# Editing a nanobody against a CHY-type domain

The surface this nanobody covers is a patchwork of short strands and loops. A methionine and a glutamate sit side by side on one strand, with a tyrosine and a tryptophan nearby and polar residues around the edges. It belongs to a CHY-type domain-containing protein from Micrococcales.

Target sequence: MGRSEEIHLLGPVLDSQGRCIHYHGEADVVAIQFYCCMEWYPCIRCHEERADHMVQVWPRPQRPERALWCGQCRTTLSIAEYLQAAQCPACQAPFNPGCASHHHLYFEL

Starting nanobody (VHH): QVQLVESGGGLVQAGGSLRLSCAASGSISSYIKVGWYRQAPGKQRELVAAILRNGRLFYADSVKGRFTLSRDNAKNTVYLQMNSLKPEDTAVYYCNVRSEESYWGQGTQVTVSS

Predicted structure:
């Protein structure tokens, strides 16, 4: 289960729930901790614009790691939970349905 | 401003051990993570191990179970204990402190012979 925790979100955010200049719809409340640097960004494009390195995806054995953050309830969730969910398991905030087609950009599937 | 000095690299046989040290001078008012990266020739730099601000430890999958990251706050020093070394661990190892900016050491070479 996720628990509330403070993260330091990098990249140009628009609000406290993790919406950024690239994705700022109502359901765009998920931030990702990137495997390559262990830094939190709202989206892949924020990472591409700010990082001095290329993205590296989370390996399959590390799916228990809590690398997702829901900005609505401010809890983290594991990669395994996120890949199985259409909404936050803690607060039921819906995830952007388009995110499923982008999982391969963050995680080895 | 933070200055980072790595030490402890060298040549070692496969199966051997090394301990890297990173001494920080100056003050860090706020940081996101402290850890070690490595870069082998012709490859991109990869994060090896880190201590996050909340105390969470991270290890790359390739080193998990073999490398141990620790910190001595009194000495302002971070250590990377590397056991069961393999030739593929050969790289320049860099200490990193991430805050709003990144601070890097000069790097220390680790060479693991077969």

Every structure and outcome here is computed by a model, and none is measured. Residues are numbered sequentially along each chain, not by an antibody scheme.

At the start, the binder's K33 (CDR1) and R98 (CDR3) form salt bridges with target E39, while its F58 (CDR2) and L47 (framework) lie against target M38. Each step edits the binder and compares the result with the best design so far.

## Step 1: L52A+F58N

Honestly, the L52A+F58N mutant looks like a big step backward in predicted binding. In CDR2, L52 grazes target Q33 and M38, and F58 rests against target Y35, M38 and W58. With both shrunk, the model cannot place the binder reliably. Lost hydrophobic surface is a plausible cause, though neither edit can be blamed individually.

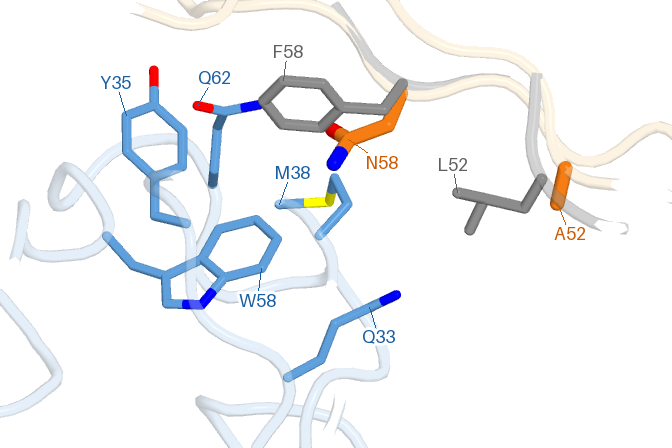
L52A+F58N overlaid on the earlier pose near target Q33, Y35, M38 and W58, with old side chains gray, new ones orange and target residues blue. In every panel, a dashed line is a polar contact in that particular model; the discussion ignores those that don't recur across predictions.

## Step 2: F58L

Once F58L is introduced, the nanobody is predicted to be a much weaker binder, with no dependable pose. Leucine is still hydrophobic, so greasiness alone seems insufficient beside target Y35, M38 and W58. Aromatic and methionine side chains pair well with flat rings, and leucine has none.

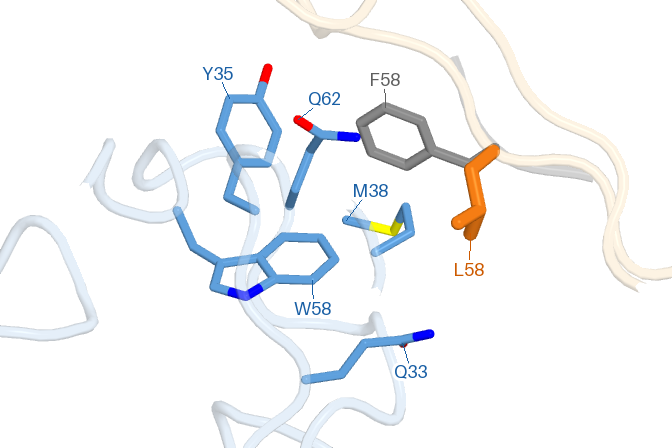
F58L overlaid on the earlier pose near target Y35, M38 and W58.

## Step 3: L52F

With L52F introduced, predicted affinity falls sharply. The original leucine only brushes target Q33 and M38, and the phenylalanine variant has no trustworthy pose. A light contact need not mean spare room: the larger, stiffer ring may simply not fit.

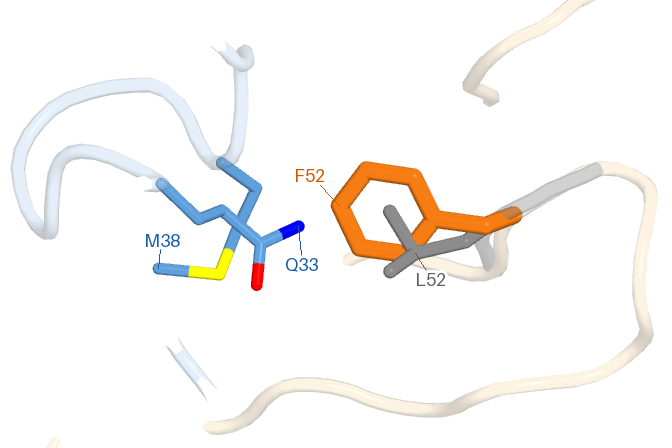
L52F overlaid on the earlier pose near target Q33 and M38.

## Step 4: K33G

Taken on its own, K33G appears to strongly disfavor binding in the model. The lysine leans on target C37, hydrogen-bonds to its backbone and pairs with target E39. Glycine has no side chain to do any of this, which probably explains why the binder's placement becomes uncertain.

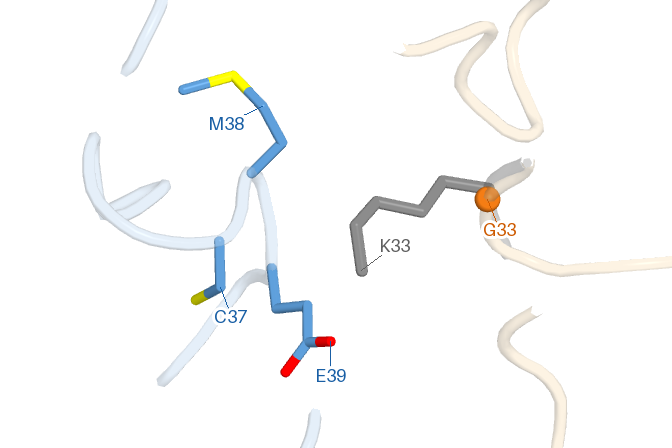
K33G overlaid on the earlier pose near target C37, M38 and E39.

## Step 5: R98K

Honestly, the R98K mutant looks like a step backward in the prediction. R98 lies against target E39 and forms a salt bridge with it, whereas the lysine variant yields no settled pose. The charge is unchanged, so arginine's reach and broad hydrogen-bonding tip likely matter.

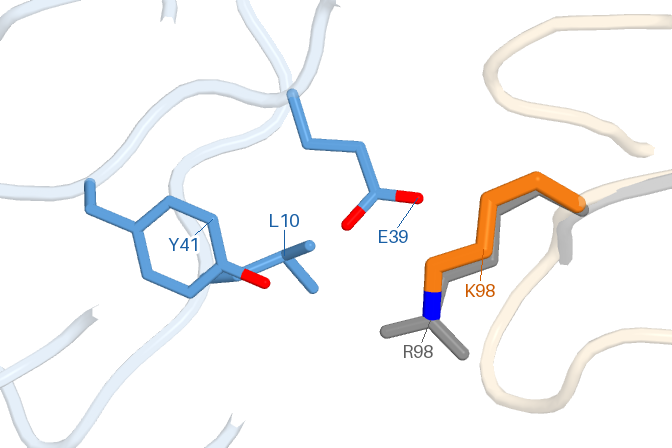
R98K overlaid on the earlier pose near target L10, E39 and Y41.

## Step 6: F58I

Once F58I is introduced, the nanobody becomes a far weaker binder in the model, and its pose is unreliable. Like leucine, branched isoleucine seems a poor substitute for a flat face against target Y35, M38 and W58.

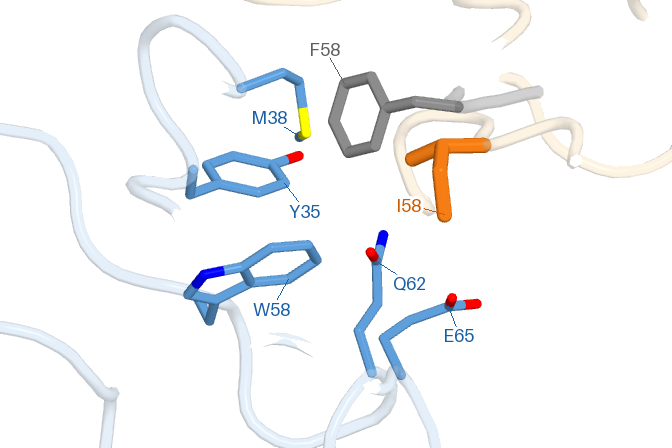
F58I near target Y35, M38 and W58.

## Step 7: F58H

With F58H introduced, predicted affinity rises. Histidine keeps the contact with target M38 but loses those with Y35 and W58, while the binder's framework D61 gains a hydrogen bond to target Q62. The smaller, more polar ring may preserve the flat shape while letting the binder settle differently. F58H carries forward.

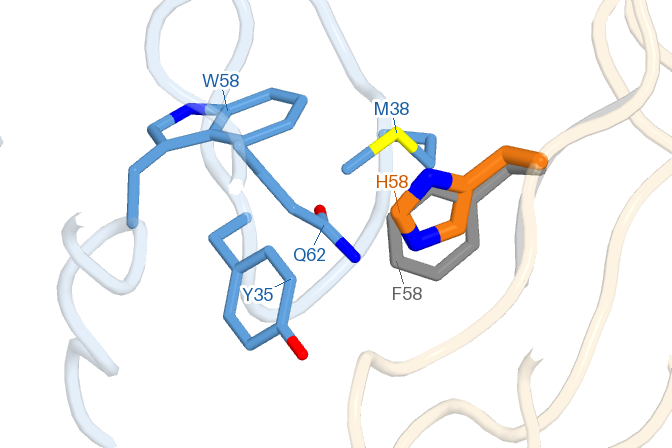
F58H near target Y35, M38, W58 and Q62.

## Step 8: Y59G

Taken on its own, Y59G appears to disfavor predicted binding heavily. This CDR2 tyrosine has no steady contact with the target, so lost contacts cannot explain why the pose becomes uncertain. Glycine may loosen the backbone that positions the neighboring H58.

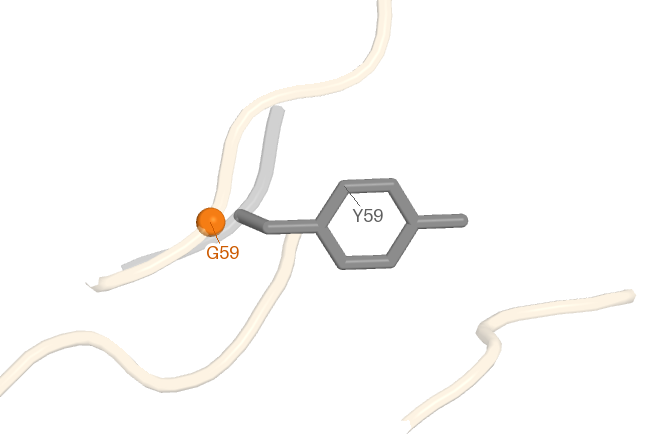
Y59G, with no target residue close enough to draw.

## Step 9: V34T

Honestly, the V34T mutant looks like a wash in the model. Neither side chain at this CDR1 position touches the target consistently, and threonine has nearly the same shape as valine. The best design so far keeps V34.

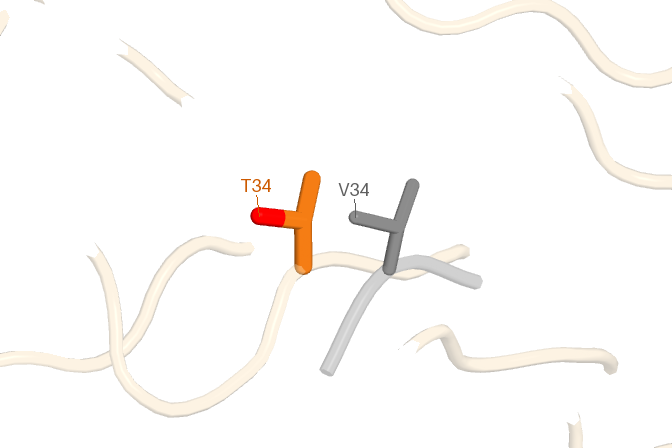
V34T, with no target residue close enough to draw.

## Step 10: K33Y

Once K33Y is introduced, the nanobody is expected to bind much more weakly. Lysine's bond to the target C37 backbone and its salt bridge with target E39 give way to an unresolved pose. Tyrosine can donate a hydrogen bond, but its bulky ring probably holds that donor in the wrong place.

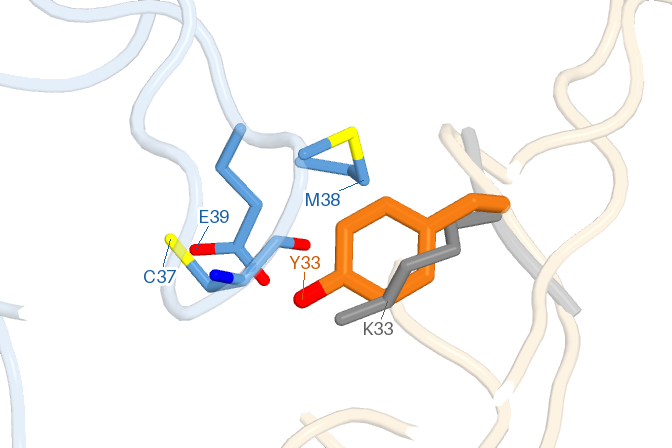
K33Y overlaid on the earlier pose near target C37, M38 and E39.

## Step 11: K33P

With K33P introduced, computed affinity drops steeply, again without a reliable pose. Proline offers no donor to target C37 or E39, and it may also distort CDR1.

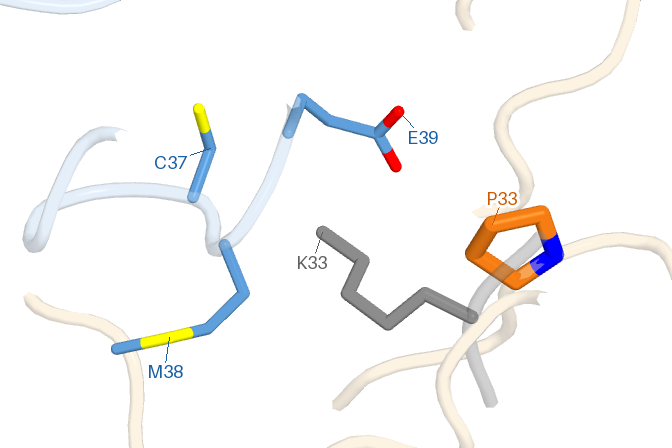
K33P near target C37, M38 and E39.

## Step 12: R53N

Taken on its own, R53N appears to favor binding in the model. In CDR2, the arginine skims target H8, and the asparagine skims target E6 and I7 instead. Elsewhere, the binder's R98 gains a hydrogen bond to the target R50 backbone, and its E100 loses one to target H8. These trades don't clearly explain the gain, though a compact polar residue may sit more easily at this edge. R53N carries forward.

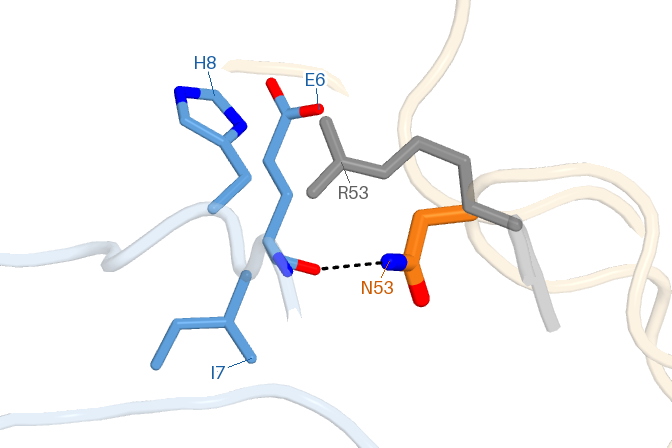
R53N near target E6, I7 and H8.

## Step 13: K33H+S102R

Honestly, the K33H+S102R mutant looks like an improvement in predicted binding. H33 keeps lysine's hydrogen bond to the target C37 backbone and replaces the salt bridge to target E39 with a hydrogen bond. In CDR3, S102 hardly reaches target D52, but R102 lies against it, forms a salt bridge with it and bonds to the target R50 backbone.

The binder's H58 also regains target Y35 and W58, and its L47 meets target C36. In exchange, binder D61 loses its bond to target Q62, and binder R98 lets go of target L10 and Y41. Both edits suit an acidic surface, but the credit cannot be divided. They carry forward together.

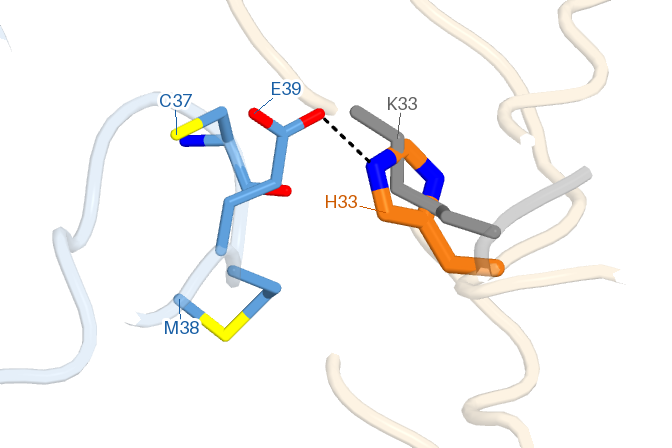
K33H near target C37, M38 and E39.

## Step 14: N53G

Once N53G is introduced, the nanobody becomes a much weaker predicted binder. N53, by now just grazing target H8, gives way to a glycine with no steady contact. The larger changes are elsewhere: binder H33 shifts to target M38 and loses its bonds to C37 and E39, and binder H58 leaves target Y35, although binder R98 regains target Y41. A more flexible CDR2 may be unsettling its neighbors.

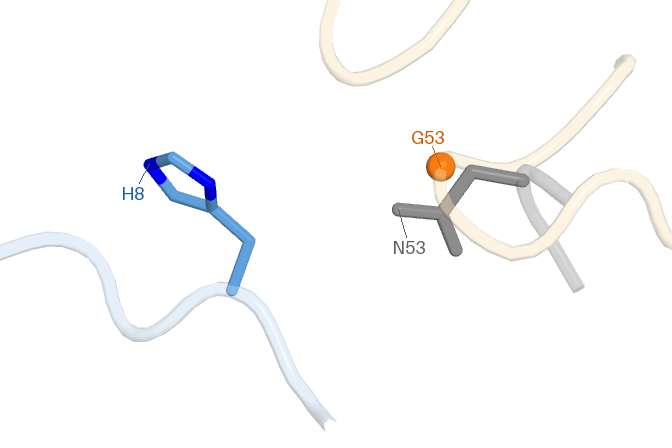
N53G near target H8.

## Step 15: R102Y

With R102Y introduced, modelled affinity falls a long way. Tyrosine hydrogen-bonds to target E39 and touches A51, D52 and H53, but gives up arginine's salt bridge with target D52 and bond to the R50 backbone. The pose shifts, separating binder H33 from the target C37 backbone, binder L47 from target C36 and binder H58 from target Y35. The ring's new contacts apparently cannot make up for the lost charge and the displacement.

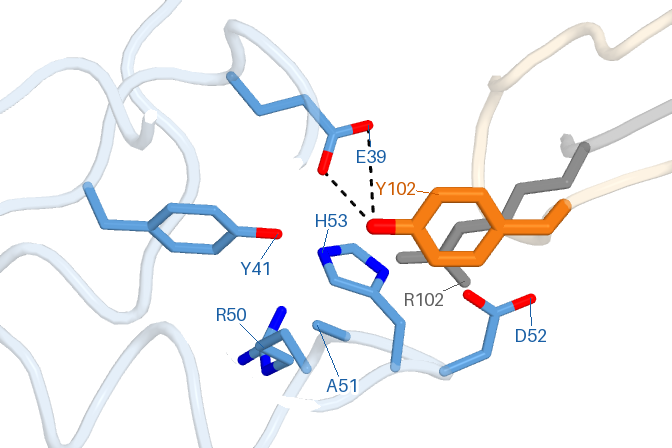
R102Y near target E39, R50, A51, D52 and H53.

## Step 16: I32R

Taken on its own, I32R appears to favor predicted binding. In CDR1, isoleucine rests on target H8 and L10. Arginine gives up L10 but stays against H8, hydrogen-bonds to it and reaches target E39 for a salt bridge.

The network rearranges around it. Binder H33 moves its backbone bond from target C37 to M38, and binder R102 releases the target R50 backbone and pairs with E39. Binder R98 sits less snugly against E39 but keeps its salt bridge. More positive charge around this glutamate is a likely source of the gain, and I32R carries forward.

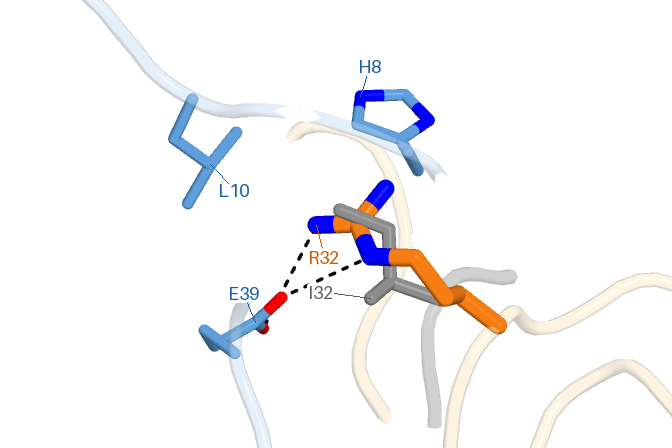
I32R near target H8, L10 and E39.

## Step 17: Y59R

Honestly, the Y59R mutant looks like a step backward for computed binding. Y59 now hydrogen-bonds to target Q62 through its backbone, and arginine does the same, so the contacts don't explain the loss. Together with Y59G, this suggests that the tyrosine supports the binder's own structure.

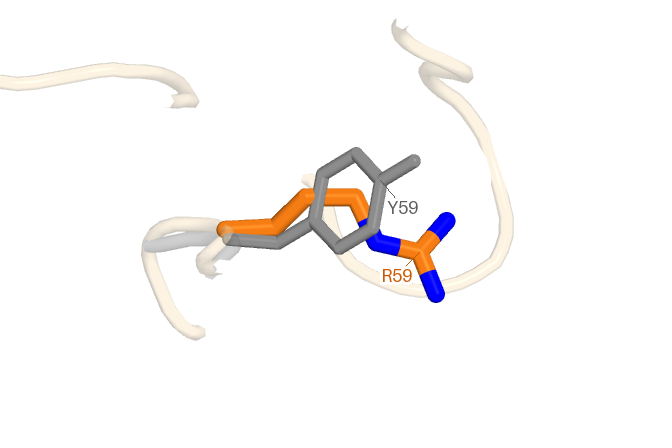
Y59R, with no target residue close enough to draw.

## Step 18: R102E

Once R102E is introduced, the nanobody is predicted to bind far more weakly, and no clear pose emerges. The edit puts a negative charge where arginine pairs with target E39, so repulsion is the natural reading.

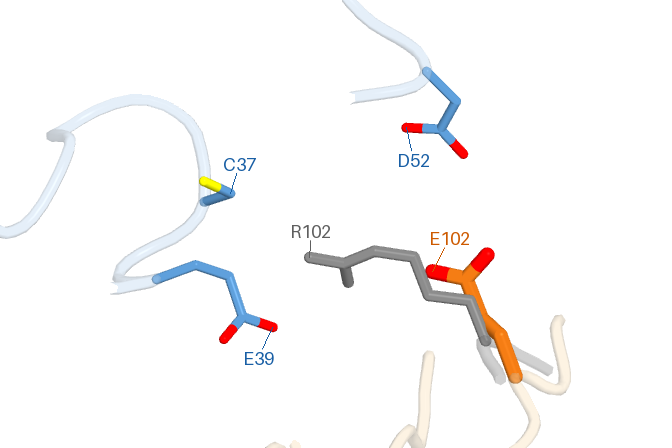
R102E overlaid on the earlier pose near target C37, E39 and D52.

## Step 19: H58K

With H58K introduced, predicted affinity plunges. Histidine nestles against target Y35, M38 and W58, while the lysine variant cannot be placed with confidence. A flexible, charged chain seems to be no replacement for a ring here.

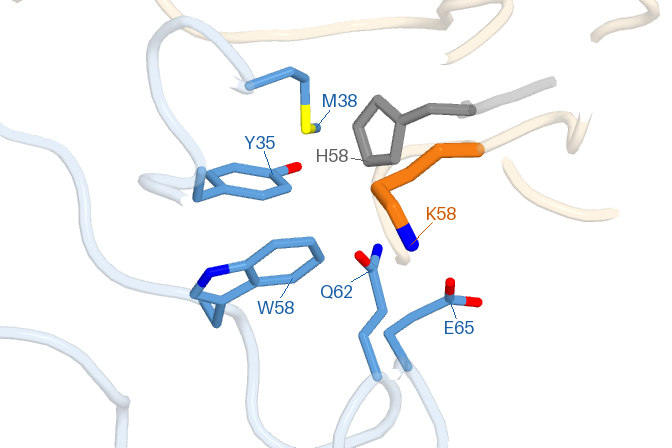
H58K near target Y35, M38 and W58.

## What this target wants

The best design overall comes from step 16 and carries I32R+K33H+R53N+F58H+S102R. It is predicted to bind far better than the start, with a confidently modelled interface.

Final sequence: QVQLVESGGGLVQAGGSLRLSCAASGSISSYRHVGWYRQAPGKQRELVAAILNNGRLHYADSVKGRFTLSRDNAKNTVYLQMNSLKPEDTAVYYCNVRSEERYWGQGTQVTVSS

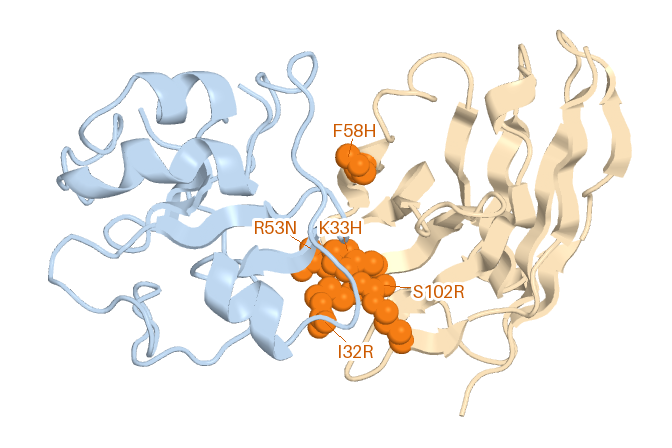
The final complex, with the target pale blue, the binder pale orange and side chains that differ from the start as orange spheres.

The predictions favor positive charge around target E39, supplied by arginines at binder positions 32, 98 and 102. Lysine at 98 falls short, as do tyrosine and glutamate at 102. Position 33 appears to need a donor that can reach the target backbone at C37 or M38: lysine or histidine serves, while glycine, proline and tyrosine do not.

Against target Y35, M38 and W58, the predictions favor a flat ring at binder position 58, with histidine ahead of phenylalanine and both far ahead of leucine, isoleucine or lysine. Binder L47 and L52 complete the cover over target M38, and enlarging 52 to phenylalanine is disfavored. The framework contributes too, though these positions go untested: binder Q44, R45, D61 and K64 meet target M54, Q56, Q62 and E65, respectively.

Finally, the predictions favor asparagine at binder position 53 and tyrosine at 59. Their side chains do little at the interface, yet glycine at either position is predicted to be very costly.